# Interface swaps in a minibinder against a polymerase nucleotidyl transferase domain

The target was a polymerase nucleotidyl transferase domain-containing protein from Candidatus Gottesmanbacteria.

Target sequence: MRDIQEEAKLLAAKIVNYCRPQKIILFGSVARNEKDNDSDIDFLIVKESEKKRPFRIKEVFEALRGVERNYPLDVIVYTPSELEKRLFLGDYFIKRILTEGKVIYGQE

Starting binder: SIEEDLEEVYKFFKEKSEENRRIAGNPNHKAPNSEAYYQAAEFLLKVLKKHGVSDEEFDAAFDI

Predicted starting complex, target first:
């Protein structure tokens, strides 16, 4: 059975091939190296999109259709400009993701 | 339509929350963003039935 780090890499690869995002950031307890059997995989995905945010997330799960998962998955999708705007406005949650998170696809 | 979009969002994110609970083996498991999305959709569907929902209200509800 693959561990959570291996699964995060597998899912990220599927997402990249389907959606072609600019960046995928793994965050949350997994990124903080908190050993917990109840840990979720948490992704912040940076991707240009004309879709409203819920439908961007739906598209990500479409990339994973048929993939058997061993860990819960939660996903956030922002465009590059939305991410930049939140950082400019001092969004603590986004700042924490960028500080604690691990870029698993795309340029740091 | 906004109503069709809200129904789709509600159904989809509720299903993903249930799927995550099954994978976790924990009926009380909550993935925060999936939970927030279907709850926001459920709330706006109630508002829509009373007086409609604008595109701005839609966007604000999912600015999470």
């Amino acid at each position: 059975m693959r561990d959570i780090q291996e699964e995060a890499k597998l899912l990220a690869a599927k997402i990249v091939n389907y959606c072609r995002p600019q960046k995928i950031i793994l965050f949350g307890s997994v990124a903080r190296n908190e050993k917990d059997n109840d840990s979720d995989i948490d992704f912040l995905i940076v991707k240009e999109s004309e879709k409203k945010r819920p439908f961007r997330i739906k598209e990500v799960f479409e990339a994973l259709r048929g993939v058997e998962r061993n860990y819960p998955l939660d996903v956030i999708v922002y465009t590059p400009s939305e991410l930049e705007k939140r950082l400019f406005l001092g969004d603590y949650f986004i700042k924490r993701i960028l500080t604690e998170g691990k870029v698993i696809y795309g340029q740091e | 339509s906004i109503e069709e979009d809200l129904e789709e969002v509600y159904k989809f994110f509720k299903e993903k929350s249930e799927e995550n609970r099954r994978i976790a083996g924990n009926p009380n498991h909550k993935a925060p963003n999936s939970e927030a999305y279907y709850q926001a959709a459920e709330f706006l569907l109630k508002v829509l039935k009373k007086h409609g929902v604008s595109d701005e209200e839609f966007d604000a509800a999912f600015d999470i």

All structures and binding effects described here were predicted by computer, not measured at the bench.

## Trial 1: E19N and F62I

Swapping E19N and F62I into the starting design, the first incumbent, ranked far lower. The variant could not be placed reliably on the target. In the incumbent, binder Glu19 in helix 1 formed a salt bridge with target Arg69, while binder Phe62 in helix 3 lay against target Pro54. Losing the charge or the flat ring could have been responsible.

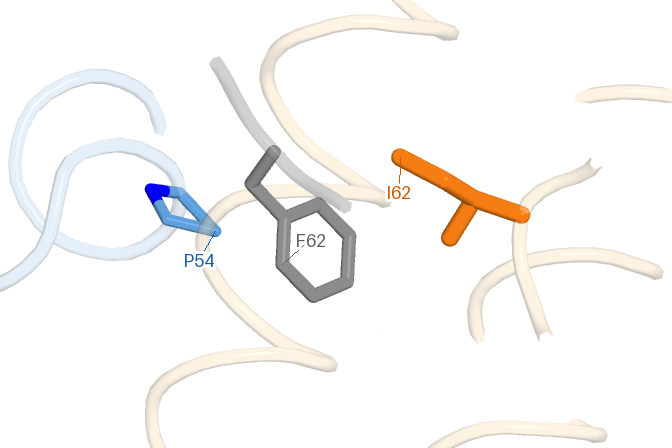
F62I near target Pro54, overlaid on the incumbent's pose, with the old side chain gray, the new one orange and target residues blue. Dashes in these pictures mark polar contacts in a single prediction; a bond that most other predictions lack is treated as absent in the text.

## Trial 2: E8R and E19I

E8R with E19I came out far behind in the prediction, with no dependable binding mode. Binder Glu8, in helix 1, had touched target Phe55 and paired with Lys58. Arginine would bring a like charge to that lysine, and isoleucine at binder position 19 could not pair with target Arg69.

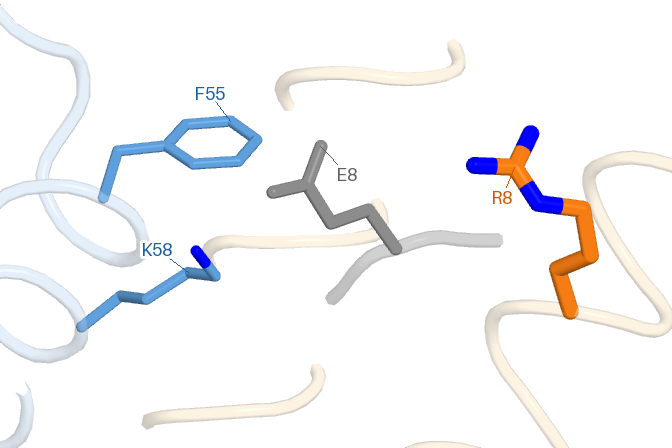
E8R with target Phe55 and Lys58, overlaid on the incumbent's pose.

## Trial 3: N20F and I23Y

The helix 1 swaps N20F and I23Y ranked far lower, leaving the binder's placement uncertain. Binder Asn20 had hydrogen-bonded to target Arg69 and the Leu73 backbone, while binder Ile23 rested along the target loop from Arg69 to Pro72. Phenylalanine could not supply those bonds, and the larger rings may have crowded the loop.

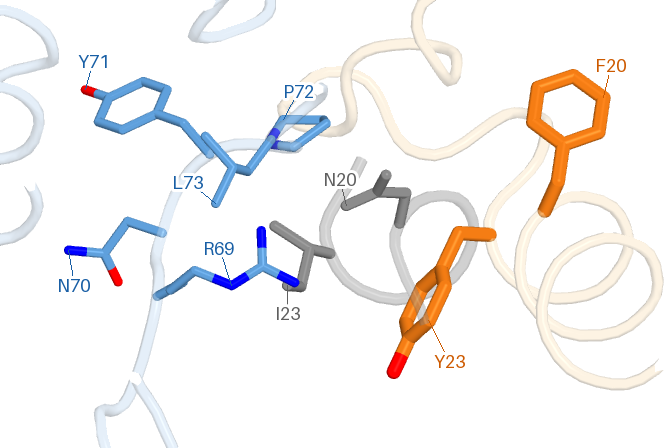
N20F and I23Y by target Arg69 through Leu73, overlaid on the incumbent's pose.

## Trial 4: F12Q and N20D

F12Q and N20D were expected to reduce affinity sharply, and no trustworthy complex emerged. Binder Phe12, in helix 1, had covered target Lys58 and Phe61, a job poorly suited to polar glutamine. Aspartate kept the shape of binder Asn20 but lacked its hydrogen-bond donor, which the target's Leu73 backbone may have needed.

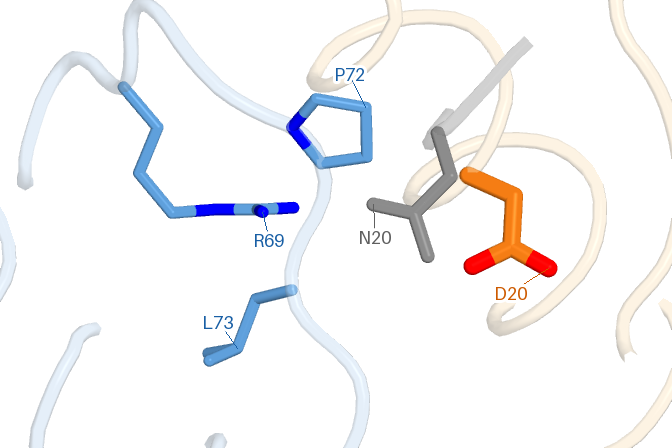
N20D with target Arg69, Pro72 and Leu73, overlaid on the incumbent's pose.

## Trial 5: N33F and G52T

With N33F and G52T, the design ranked far higher and became the incumbent. Binder Asn33, in helix 2, had touched target Asp74 and Ile76. Phenylalanine kept those contacts and the backbone hydrogen bond to Asp74, and also reached target Phe27 and Phe93. Binder loop position 52 made no lasting target contact before or after. Filling the aromatic patch was the likelier benefit, although the swaps were not separated and both were carried forward.

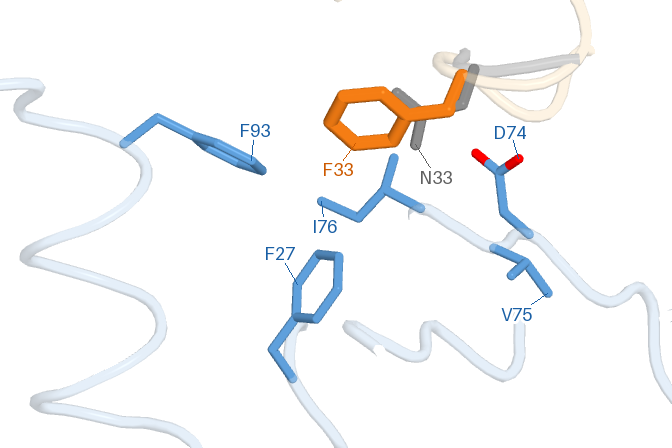
N33F among target Phe27, Asp74, Val75, Ile76 and Phe93.

## Trial 6: F13I and A31Y

The F13I and A31Y variant fell far behind in the prediction. In helix 1, binder Phe13 had spanned target Pro54 and Ile57, whereas isoleucine reached only Ile57. In the binder's loop, Tyr31 added target Asp40 and Pro72 to alanine's contact with Asp74, but nearby binder His29 lost Pro72. The tyrosine may have displaced useful packing in making its own.

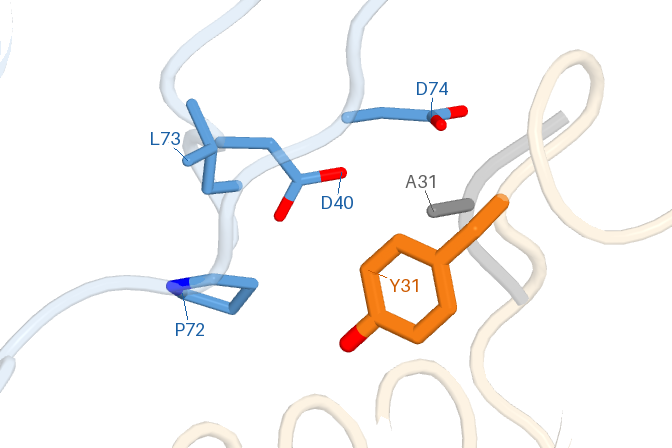
A31Y beside target Asp40, Pro72, Leu73 and Asp74.

## Trial 7: D5A and A31G

D5A plus A31G ranked far below the incumbent. Binder position 5, in helix 1, touched target Phe55 as either aspartate or alanine, while binder Gly31 nearly lost contact with target Asp74. So small a change in contacts hardly explained the drop, though glycine may also have loosened the loop.

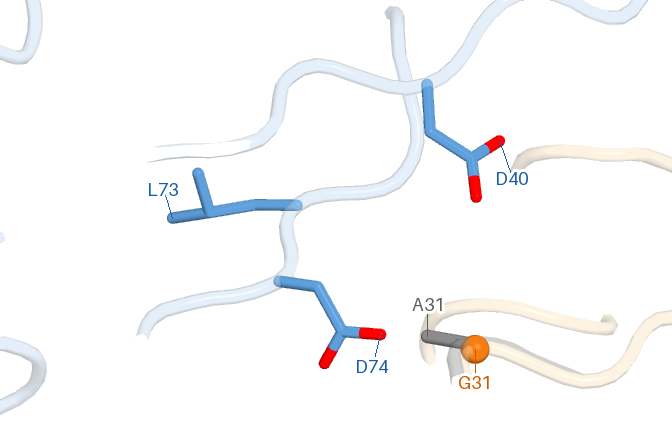
A31G near target Asp40, Leu73 and Asp74.

## Trial 8: K16R and S34T

K16R and S34T were expected to enhance affinity, and both entered the new incumbent. Binder Arg16, in helix 1, lay against target Phe61 as lysine had. In helix 2, binder Thr34 kept serine's backbone hydrogen bond to target Asp74 and added a side-chain bond, perhaps because branching held its hydroxyl in place.

Elsewhere, binder Phe12 gained target Ile57 and binder Tyr37 gained target Ile76, while binder Asn20 lost its bond to target Arg69. Neither swap could be credited alone.

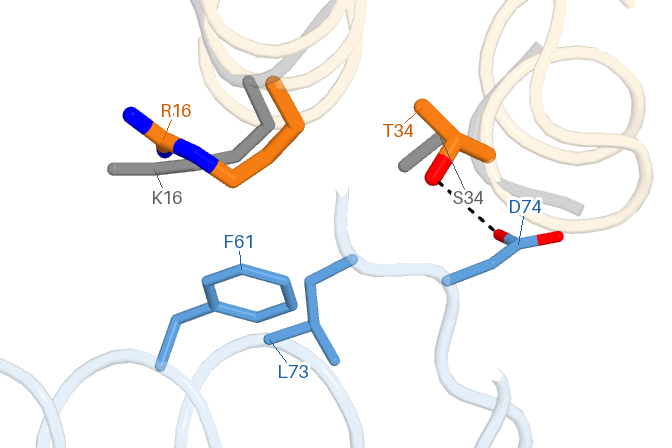
S34T and K16R with target Phe61, Leu73 and Asp74.

## Trial 9: P32I and Y37A

Combining P32I and Y37A in helix 2 ranked lower. Unlike proline, binder Ile32 had a backbone NH, and it formed a backbone hydrogen bond with target Asp74. Binder Tyr37, however, had contacted target Arg53, Pro54, Ile57 and Ile76, none of which alanine held. The vacated, largely nonpolar space probably cost more than the bond returned.

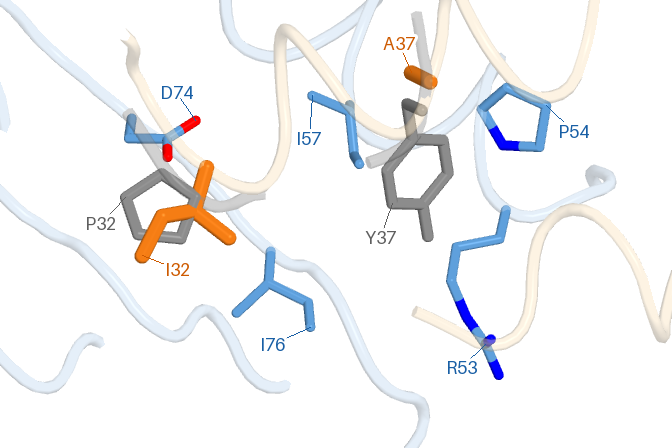
Y37A and P32I with target Arg53, Pro54, Ile57, Asp74 and Ile76.

## Trial 10: D5T and D63E

D5T and D63E left the ranking about level, so the incumbent stayed. Binder Thr5 still touched target Phe55. Near the binder's C terminus, Asp63 had formed salt bridges with target Arg53 and Arg86, which the longer glutamate only grazed. Those bridges apparently added little, unless the other swap offset their loss.

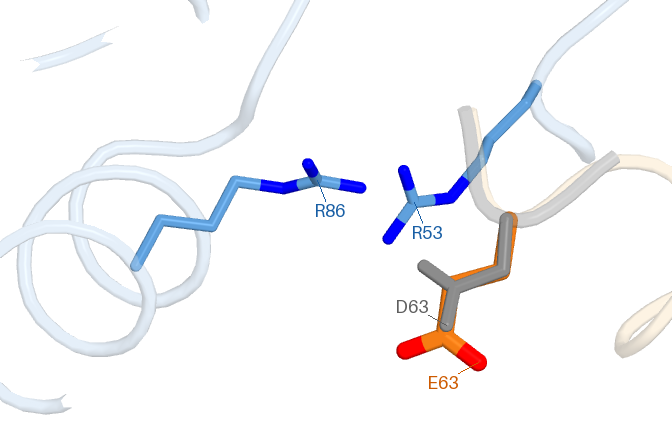
D63E with target Arg53 and Arg86.

## Trial 11: E19I and Y37W

A large loss of affinity was predicted for E19I with Y37W. Binder Ile19 gave up the salt bridge and scarcely reached target Arg69. Binder Trp37 kept target Arg53, Pro54 and Ile57 but lost Ile76, so the larger ring brought no wider contact. The missing charge was a plausible cause, as it was common to the earlier setbacks at position 19.

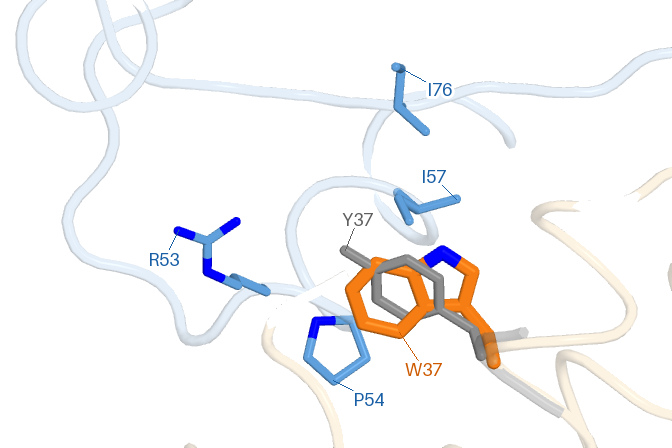
Y37W against target Arg53, Pro54, Ile57 and Ile76.

## Trial 12: P32A and F62A

P32A and F62A came out far behind in the prediction. Binder Ala32 gained a backbone hydrogen bond to target Asp74, but binder Ala62 no longer reached target Pro54. Binder Phe33 and Tyr37 also shed contacts, suggesting that the Phe62 ring, the rigid proline or both had supported the surrounding packing.

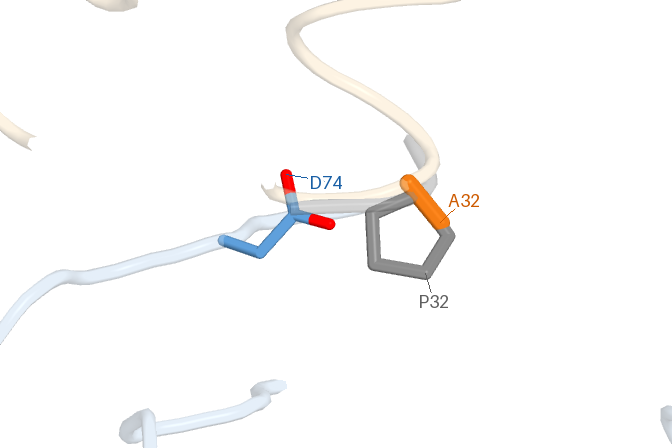
P32A beside target Asp74.

## Trial 13: R16Y and N20G

R16Y paired with N20G ranked far lower. Binder Tyr16 kept target Phe61 and hydrogen-bonded to the Leu73 backbone, while binder Gly20 lost asparagine's bond to that backbone and most of its contact with target Pro72. Binder Phe12, Phe33 and Tyr37 also lost packing. Relocating the bond was evidently not enough, and glycine may have weakened helix 1.

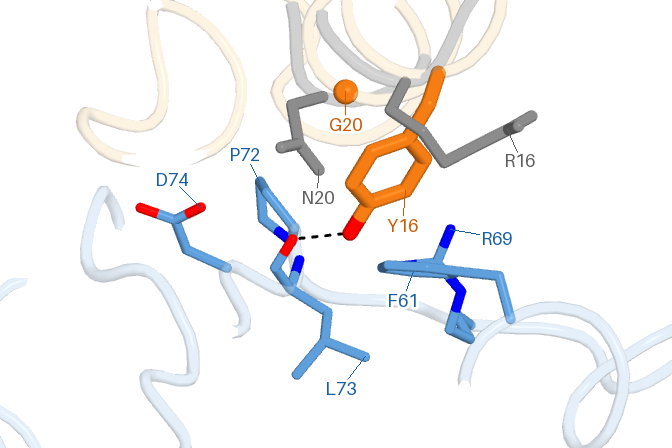
R16Y and N20G with target Phe61, Arg69, Pro72, Leu73 and Asp74.

## Trial 14: E8D and Y37Q

Affinity was expected to fall steeply with E8D and Y37Q. The shorter binder Asp8 preserved the salt bridge to target Lys58 but lost the packing against Phe55 and Lys58. Binder Gln37 retained only target Ile57 from tyrosine's footprint. Both swaps removed nonpolar surface, which the surviving charge pair apparently could not replace.

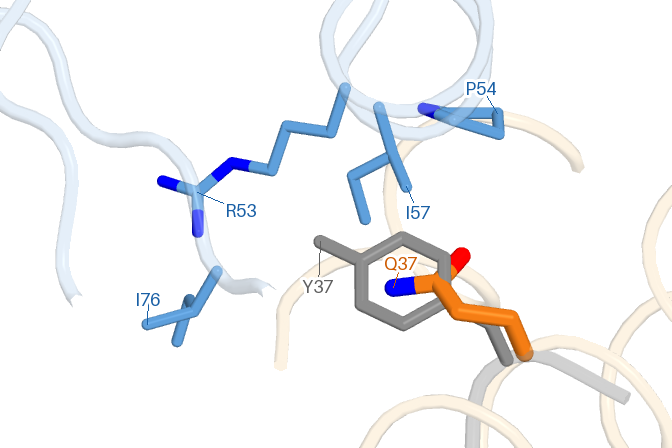
Y37Q with target Arg53, Pro54, Ile57 and Ile76.

## Trial 15: H29P and F33R

The prediction put H29P with F33R far behind. Binder His29, in the loop, had hydrogen-bonded to target Asp40 and touched Pro72. Proline did neither, although binder Ala31 picked up a backbone bond to Asp40. Binder Arg33 kept target Asp74, Ile76 and Phe93 but lost Phe27, and its charge probably suited that patch less well than a phenyl ring.

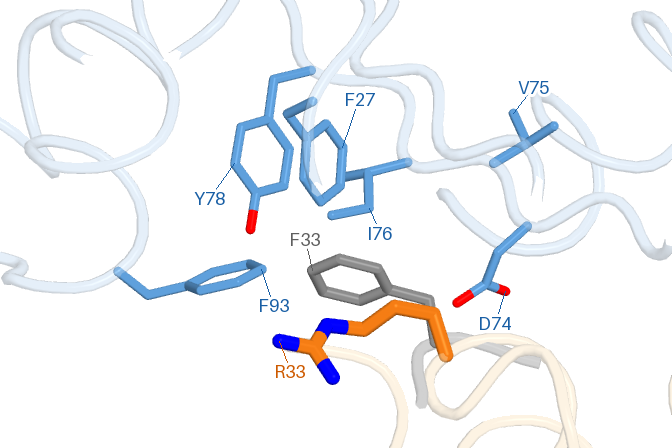
F33R among target Phe27, Asp74, Val75, Ile76, Tyr78 and Phe93.

## Trial 16: N20M and F62K

N20M and F62K ranked far lower. Binder Met20 touched target Pro72 and Leu73 but could not reproduce asparagine's hydrogen bond. Binder Lys62 lost target Pro54, and binder Tyr37 and Phe58 lost packing too. Binder Arg16 also sat close to the like-charged target Arg69. Any of these changes could have contributed.

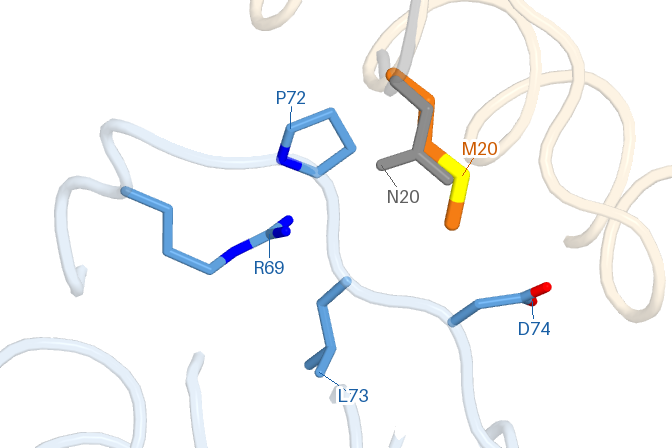
N20M with target Arg69, Pro72, Leu73 and Asp74.

## Trial 17: E8R and F13L

E8R with F13L was expected to reduce affinity. Neither new binder residue held a stable target contact: Arg8 abandoned target Phe55 and Lys58, and Leu13 abandoned Pro54 and Ile57. Charge repulsion could explain the former. Leucine, like isoleucine earlier, seemed to lack the reach of phenylalanine.

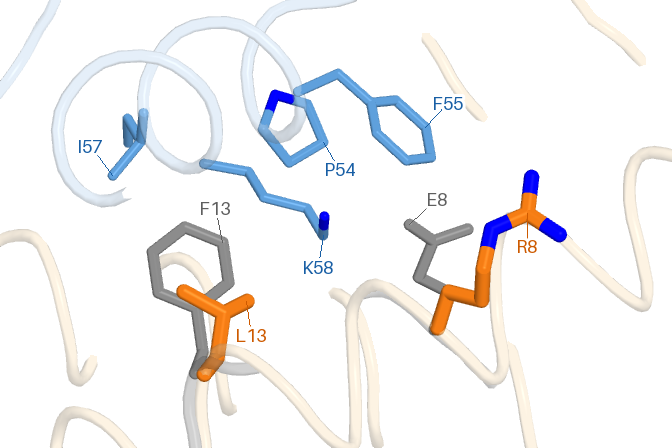
E8R and F13L with target Pro54, Phe55, Ile57 and Lys58.

## Trial 18: E19P and F33W

E19P and F33W ranked far lower, and the complex could not be modelled with confidence. Proline at binder position 19 removed the partner of target Arg69 and probably distorted helix 1. Tryptophan may have been too large for the space by target Phe27 and Phe93, but its own effect remained unknown.

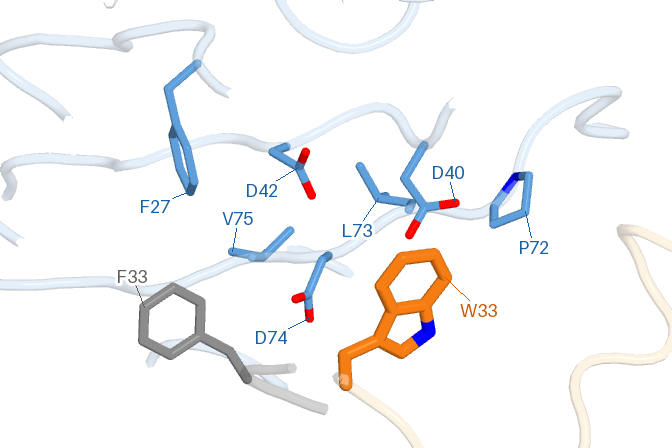
F33W near target Phe27, Asp40, Asp42 and Pro72 through Val75, overlaid on the incumbent's pose.

## The final design: K16R, N33F, S34T and G52T

The incumbent from trial 8 was the best design overall. It ranked far higher than the start and had a confidently predicted interface.

Final binder: SIEEDLEEVYKFFKERSEENRRIAGNPNHKAPFTEAYYQAAEFLLKVLKKHTVSDEEFDAAFDI

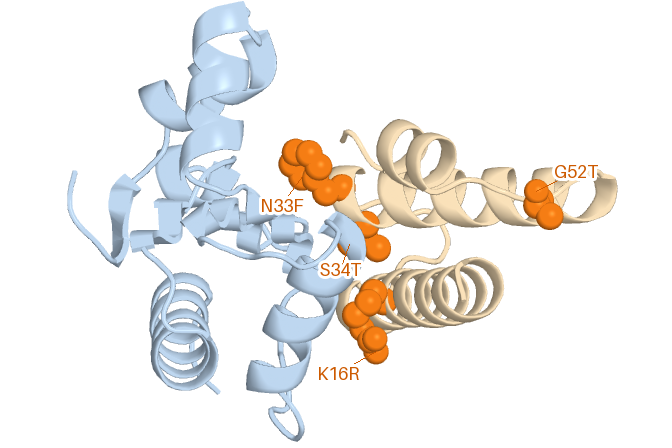
The final complex, with the target pale blue, the binder pale orange and side chains that differ from the start as orange spheres.

## What this target wants from a binder

The predictions favored aromatic coverage of the target's nonpolar patches. Binder Phe33 reached target Phe27, Ile76 and Phe93, while binder Phe12, Phe13, Tyr37 and Phe62 together covered target Pro54, Ile57 and Phe61. Variants with smaller, polar or tryptophan replacements among these positions all ranked lower.

They also favored well-placed polar groups on the binder: Thr34 for target Asp74, Asn20 for the target's Leu73 backbone, His29 for target Asp40, and glutamates at 8 and 19 for target Lys58 and Arg69. The preferred design had Arg16 against target Phe61, Ile23 along the target's Pro72 loop, and Ala31 and Pro32 leading into helix 2. Binder positions 5 and 63 looked more tolerant.

The changes to avoid, according to the predictions, were a positive charge facing target Lys58, glycine or proline in helix 1, glycine or a bulky ring at binder position 31, and giving up a ring's packing while gaining only a backbone hydrogen bond. Because every trial combined two swaps, these position-by-position preferences remained inferences.